The target is a DUF2190 family protein: MAKTEIKDLGSSVLVDDRDEKLIPALGDGTSKPGDLCYIDPSDGKAKGSDVGTQEFFSGIMMESKITGTETAIVAGVPCKLVVPKSGHGYRINIDDLGGTVVHGNAVKFGANAGKAVKTTNLLDPGIIGRLSLEGLNGDTVCEINWV

The starting design is a 73-residue minibinder: NKKLDELENYLEKAKEYKDDPDKQEKYLFYMQKARSAIIKLRNEFAEKDIGNLAQNPDYKRLYSLFKSYAAAQ

Predicted starting complex, target first:
């Protein structure tokens, strides 16, 4: 059976059955489970991180038991971020690089809020994780081991 | 908070050198120090599990200093 593009988180951000640290936040109405987020102290909302905010990154938005894995968390509604740990597995949202036709072994923060991008430059100091599953061009989600 | 004071000092030094073409190595040095301090502090806040980060004055100060860091790049 041919491998298909990974387009959703499936059931969870968490890949493994490991101890994970969750911190509380509020949805911002735009960020969804699998997004890379920081917590804005002006309103307590989890907002999508990009290359410009990567140093302030706090965690990956967890799925909602009410709205699942694919729906943005309504502004002001409680959510959780998982604080990623080195060597732990996570499913995260990425920009679809299909237009660039780039095979990537790793990911880093991208230009779009909350989304990582794949990279083939394994020496990039901005790498946040390595792919634990080989991805396809057209993926919008990836599975990584955190650095 | 001594670590926040240290971060602020790195940013002040980076700002001093930013526009001096003869001092760009010092600018880059202090910007890298600031970056490392921001990352270390954010990780410490996440580790402490202090509840509502948005209401923590030290976390608010870290965000303000991060904004200064971002503007200095």
């Amino acid at each position: 059976m041919a491998k298909t593009e990974i387009k959703d988180l499936g059931s969870s951000v968490l890949v493994d059955d490991r101890d994970e640290k969750l911190i509380p936040a509020l949805g911002d109405g735009t960020s969804k489970p699998g997004d890379l987020c920081y917590i804005d102290p002006s309103d307590g909302k989890a907002k999508g991180s990009d290359v410009g905010t990567q140093e302030f990154f706090s965690g990956i938005m967890m799925e909602s038991k009410i709205t699942g894995t694919e729906t943005a968390i309504v502004a002001g509604v409680p959510c959780k971020l998982v604080v990623p740990k080195s060597g732990h597995g996570y499913r995260i949202n990425i920009d679809d690089l299909g237009g660039t036709v780039v095979h990537g072994n790793a990911v880093k923060f991208g230009a779009n809020a909350g989304k990582a991008v794949k990279t083939t430059n394994l020496l990039d100091p901005g790498i946040i994780g390595r792919l634990s599953l080989e991805g396809l061009n057209g993926d919008t989600v990836c599975e990584i081991n955190w650095v | 908070n001594k670590k926040l004071d240290e971060l602020e000092n790195y940013l002040e030094k980076a700002k001093e050198y930013k526009d001096d073409p003869d001092k760009q190595e010092k600018y880059l040095f202090y910007m890298q120090k600031a970056r490392s301090a921001i990352i270390k502090l954010r990780n410490e806040f996440a580790e402490k599990d202090i509840g509502n980060l948005a209401q923590n004055p030290d976390y608010k100060r870290l965000y303000s200093l991060f904004k200064s860091y971002a503007a200095a790049q």

All structures and changes in binding described here are predicted by a model, not measured in the lab.

Problem: What does G51E, in a binder loop, do to the starting design?

Solution: The modelled interface improves, and this variant becomes the reference, the design that further substitutions build on. Glycine and glutamate both only graze target P24, so the contacts do not explain the gain.

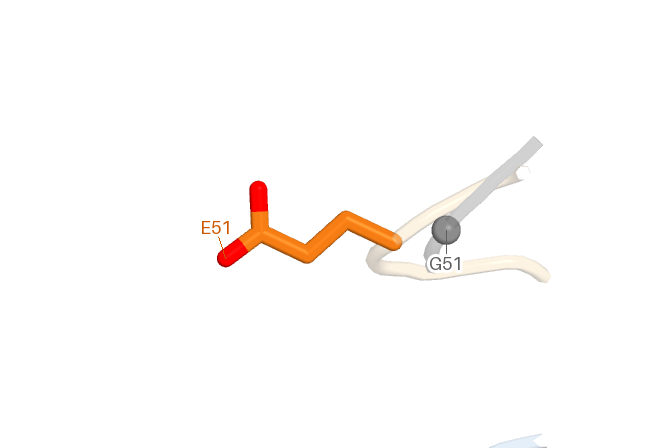
G51E, with the old side chain gray and the new one orange; target residues, blue in close-ups, are too distant to be drawn here. Here and below, any dashes link polar atoms that lie close in one sampled model; only those that persist from model to model count as bonds in the text.

Problem: How does the reference respond to K48H in the loop with Y63L and Y69D in helix 3?

Solution: It becomes far less likely to bind, by the model, and the substitutions are dropped. Binder Y63 normally rests against target P41 and F56, and Y69 against target E55, while K48 just brushes target K21. The variant cannot be placed reliably. Losing two aromatic rings may matter, but no substitution is isolated.

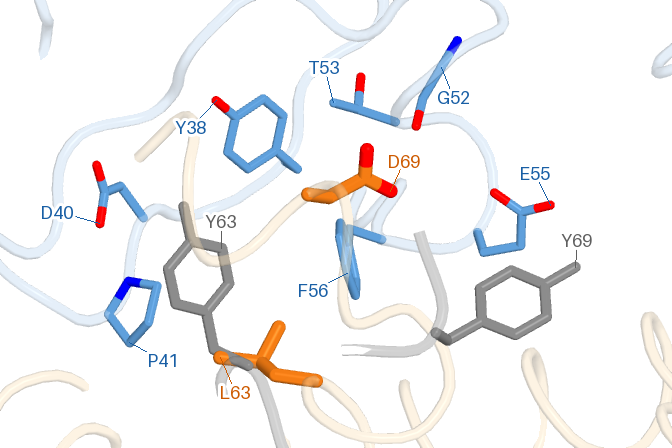
Y63L and Y69D, with target residues including P41, E55 and F56.

Problem: What follows from R35K and R42Y in helix 2 with I50R in the loop?

Solution: The modelled interface deteriorates sharply, so the reference stays. There, binder R35 forms a salt bridge with target E55, and R42 hydrogen-bonds to the target backbone at Q54, E55 and F57. Binder I50 hardly reaches target P24. Tyrosine cannot reproduce arginine's array of hydrogen-bond donors, one possible reason the variant has no dependable pose.

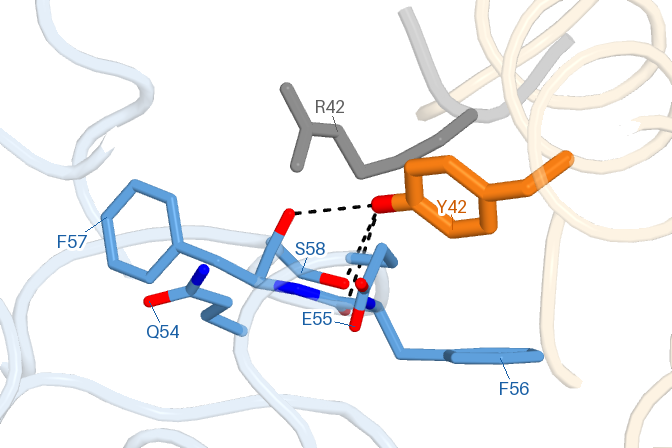
R42Y beside target residues Q54 to S58.

Problem: How do A46Y in helix 2, D49G in the loop and F66L in helix 3 fare together?

Solution: Binding is much less likely, by the model, and none is kept. In the reference, A46 sits against target V83, D49 pairs with target K21, and F66 covers target T53, E55 and F56. Crowding, a lost charge pair or a missing ring could each explain why no clear pose emerges.

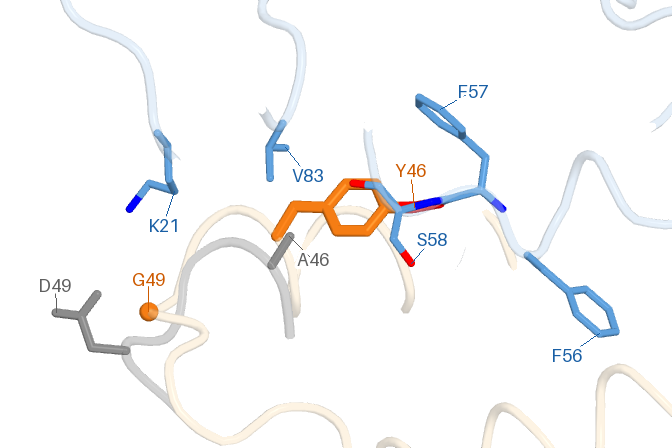
A46Y and D49G, with target residues including K21 and V83.

Problem: What is the effect of the loop substitution K48R alone?

Solution: The modelled interface deteriorates greatly, and lysine stays. Binder K48 only skims target K21, yet with arginine the model cannot settle on a complex. The charge is unchanged, and so marginal a contact does not explain the loss.

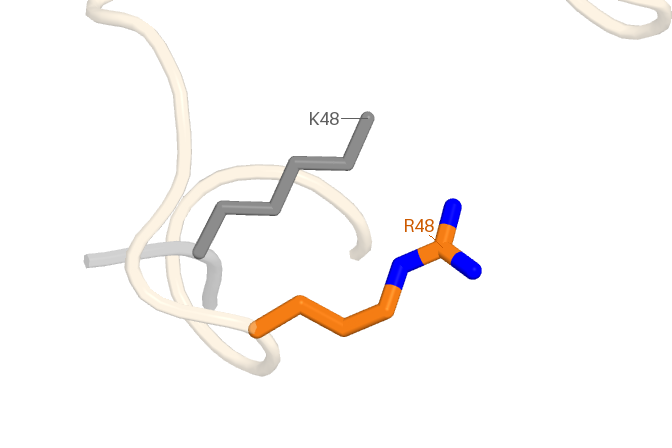
K48R, laid onto the reference pose, with no target residue near enough to draw.

Problem: What happens with D49E in the loop plus Y59M and F66W in helix 3?

Solution: By the model, this variant is far less likely to bind, and it is set aside with its pose uncertain. Binder Y59 hydrogen-bonds to the backbone of target I39 and touches target P41 and F56, using a hydroxyl and ring that methionine lacks. The longer acid might also disturb the salt bridge to target K21, and tryptophan might crowd target T53, E55 and F56.

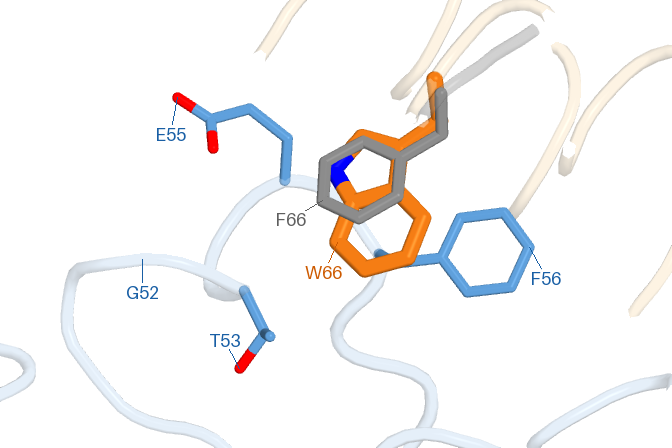
F66W near target G52, T53, E55 and F56.

Problem: What comes of E6K in helix 1, K48S in the loop and A70R in helix 3?

Solution: The modelled interface improves, and all three join G51E in the new reference. Binder A70 has no steady contact, whereas R70 lies against target G52, hydrogen-bonds to the target backbone at V51 and G52, and forms a salt bridge with target E55. Arginine's reach and charge appear to suit this site.

Binder S48 makes a backbone hydrogen bond to target K21, which lysine only brushes, and binder E47 gains a salt bridge with target K85. Position 6 has no steady contact before or after. The credit cannot be assigned to any one substitution.

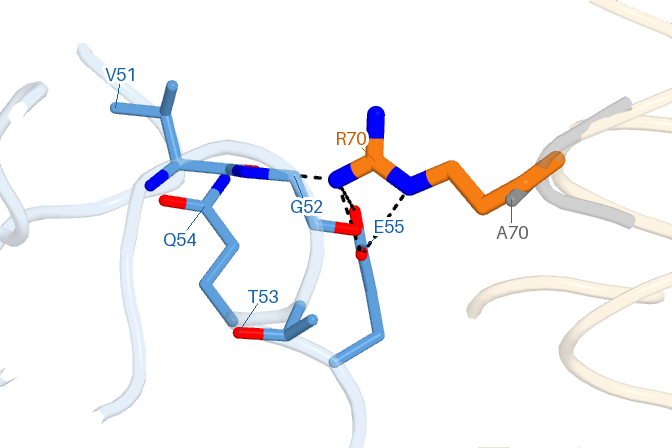
A70R beside target residues V51 to E55.

Problem: How does Y63W alone, in helix 3, compare with this reference?

Solution: It is much less likely to bind, by the model, so tyrosine remains. Binder Y63 lies against target P41 and F56, and tryptophan leaves no trustworthy pose. An aromatic ring is apparently not enough, and the larger one may not fit.

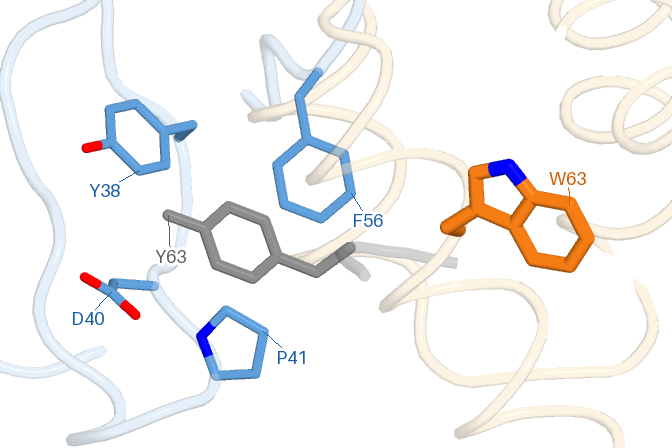
Y63W, laid onto the reference pose, with target Y38, D40, P41 and F56.

Problem: What do R35Q in helix 2 and F66V and R70K in helix 3 do together?

Solution: The modelled interface deteriorates severely, and the reference holds. Glutamine lacks the charge for binder R35's salt bridge to target E55, and the arginine's hydrogen bond to the backbone of target P125 is also at risk. Valine offers target T53, E55 and F56 less surface than phenylalanine, while lysine has fewer donor groups for the target backbone at V51 and G52. Without a reliable pose, any of these could be responsible.

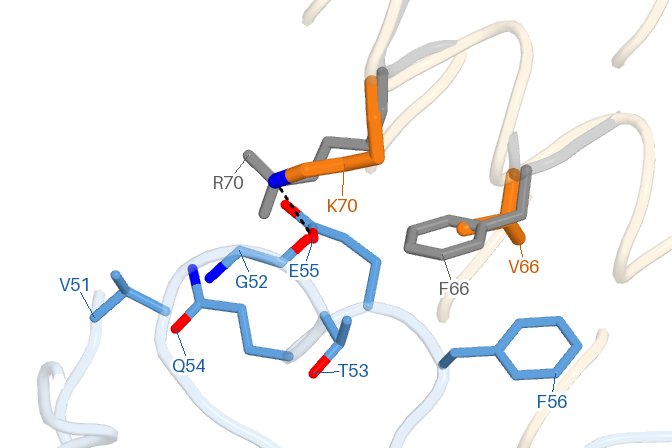
R70K and F66V with target residues V51 to F56.

Problem: What is the result of K13M in helix 1, E47Y in helix 2 and N56F in the loop?

Solution: Binding is about equally likely, by the model, and the reference is retained. Binder position 47 trades its salt bridge with target K85 for packing against target K21, V83 and K85 and a hydrogen bond to the V83 backbone. Binder D49 loses its salt bridge to target K21, and positions 13 and 56 make no lasting contact either way. The gains and losses may cancel.

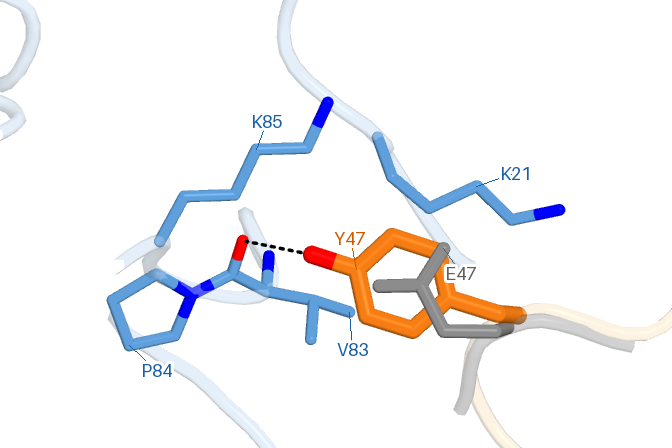
E47Y with target K21, V83, P84 and K85.

Problem: How does the binder fare with A46I in helix 2, L53I in the loop and R70A in helix 3?

Solution: Its modelled interface deteriorates steeply, and nothing carries forward. Alanine cannot make binder R70's bonds to target V51, G52 and E55, and isoleucine adds bulk where binder A46 meets target V83. Binder L53 only grazes target I23 and I39. The variant's placement is uncertain, and the effects cannot be separated.

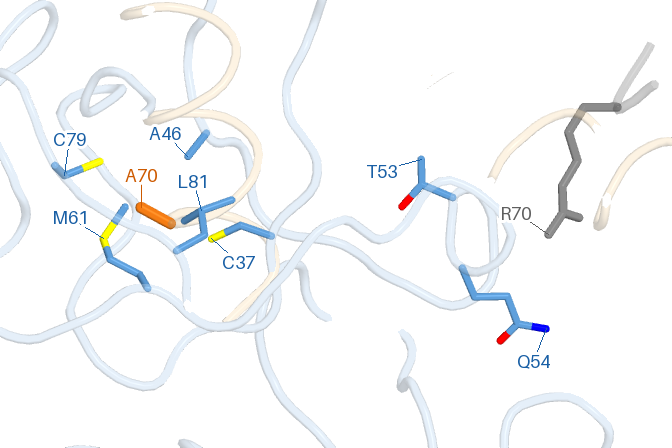
R70A, laid onto the reference pose, with target residues including T53 and Q54.

Problem: What about I38P and R42E in helix 2 with Y59L in helix 3?

Solution: The model finds binding far less likely, and the reference is unchanged. Proline may distort the helix where binder I38 meets target E55, and glutamate cannot donate R42's hydrogen bonds to the target backbone. Leucine lacks the hydroxyl through which binder Y59 bonds to target I39 and S58. Each could contribute to the lack of a settled pose.

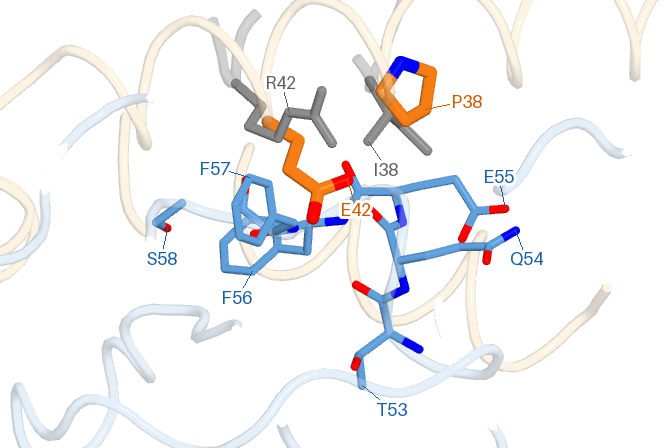
R42E and I38P, laid onto the reference pose, with target residues T53 to S58.

Problem: What does R42E do by itself?

Solution: The modelled interface deteriorates drastically, so arginine stays. Binder R42 lies along target E55, F56 and F57 and bonds to the target backbone at Q54, E55 and F57. With glutamate, no convincing complex forms, probably because an acid now faces backbone carbonyls and the acidic target E55.

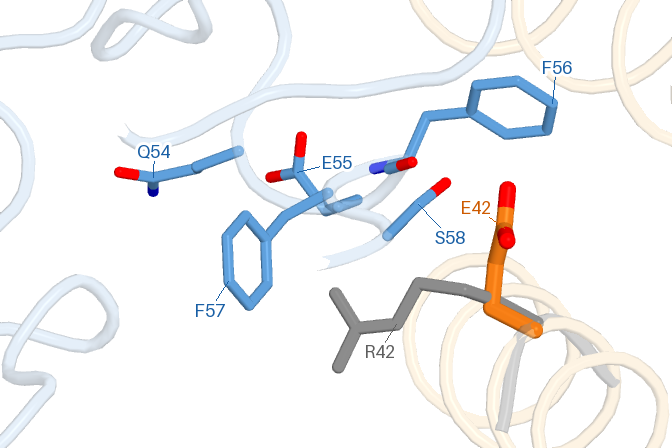
R42E, laid onto the reference pose, with target residues Q54 to S58.

Problem: What follows from E12D, A46L and Y63F, in helices 1, 2 and 3 respectively?

Solution: This variant is much less likely to bind, by the model, and is discarded without a clear pose. Binder E12 has no steady contact, so suspicion falls on the added bulk against target V83 or the lost hydroxyl beside target P41 and F56.

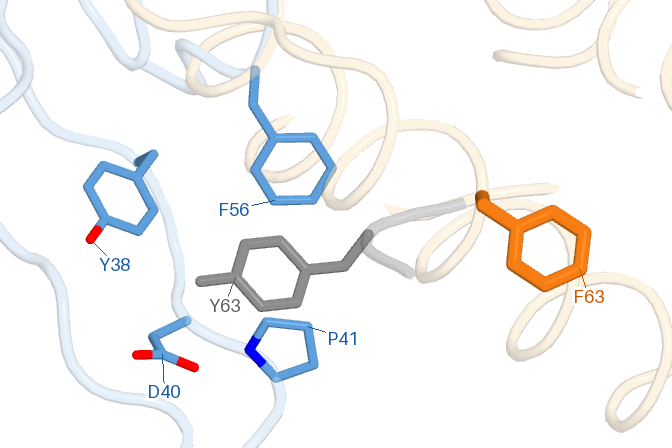
Y63F, laid onto the reference pose, with target Y38, D40, P41 and F56.

Problem: How does A46L fare alone?

Solution: The modelled interface deteriorates heavily, and alanine is kept. Binder A46 tucks against target V83, and leucine leaves the pose unresolved. A tight space is the likely reason, consistent with the trials containing tyrosine or isoleucine here. Because A46L suffices for a large loss, the previous trial cannot tell us whether Y63F is tolerated.

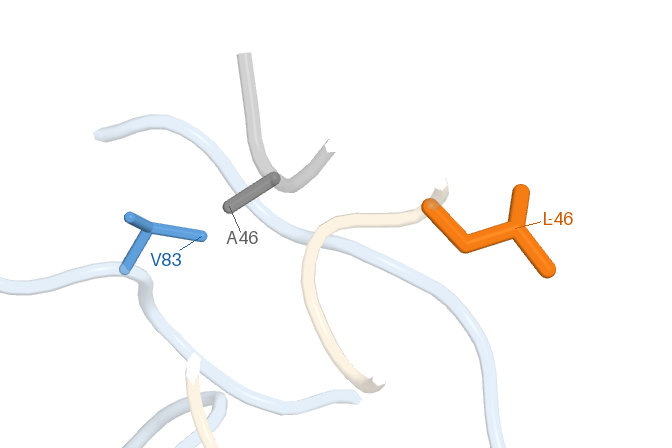
A46L, laid onto the reference pose, beside target V83.

Problem: What is the effect of I39V in the binder's helix 2?

Solution: Binding becomes less likely, by the model, and isoleucine remains. Both side chains touch target E55, so the contacts alone do not explain the drop. Valine, one carbon smaller, may fill the space less well.

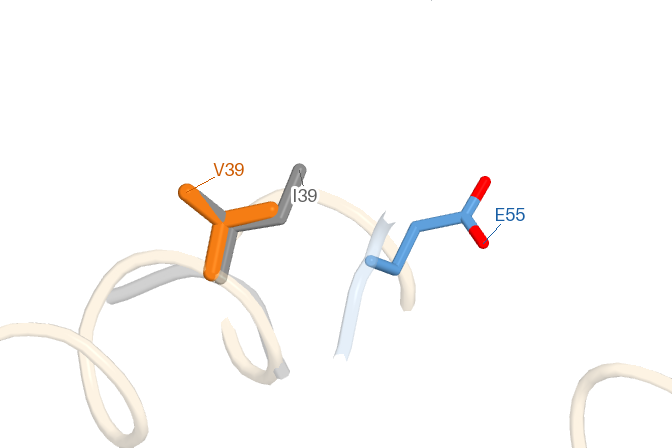
I39V beside target E55.

Problem: What happens when A46L is combined with E47F in helix 2 and N56D in the loop?

Solution: The modelled interface deteriorates sharply, and the reference stands. Phenylalanine cannot keep binder E47's salt bridge to target K85, and binder N56 has no steady contact to lose. No reliable pose emerges, so these additions do not appear to relieve leucine's presumed crowding of target V83.

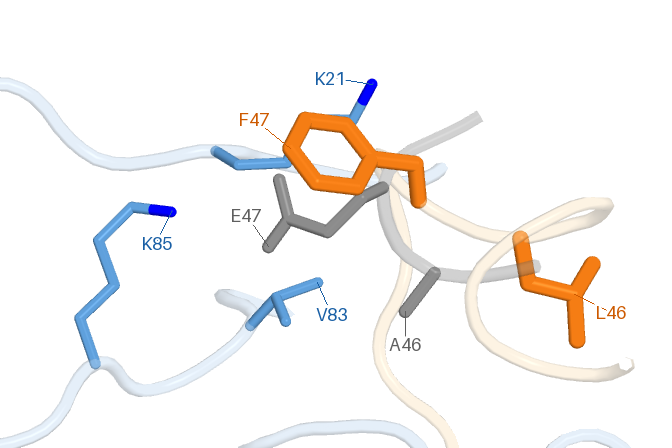
E47F and A46L, laid onto the reference pose, with target K21, V83 and K85.

The best design carries E6K, K48S, G51E and A70R, has a confidently predicted interface, and is far more likely to bind than the start, by the model: NKKLDKLENYLEKAKEYKDDPDKQEKYLFYMQKARSAIIKLRNEFAESDIENLAQNPDYKRLYSLFKSYRAAQ

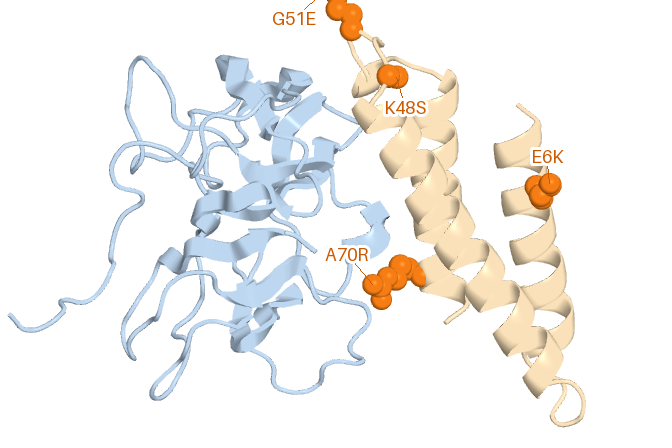
The final complex, with the target pale blue, the binder pale orange and side chains that differ from the start as orange spheres.

The predictions favor a binder that surrounds target E55 and F56. Arginines at binder positions 35 and 70 pair with E55, and those at 42 and 70 hydrogen-bond to the nearby target backbone. Of these, only R42 is tested alone. Binder I38, I39, L62, Y63, F66 and Y69 supply the packing, with isoleucine preferred to valine at 39, and binder Y59 adds both a ring and hydrogen bonds.

Toward the loop, the favored binder has a small alanine at 46 against target V83, serine at 48 and glutamate at 51. Its acids at 47 and 49 pair with target K85 and K21, although a variant with tyrosine at 47 does about as well without those bridges. The predictions argue against bulk at binder position 46, an acid at 42, tryptophan at 63 and arginine at 48.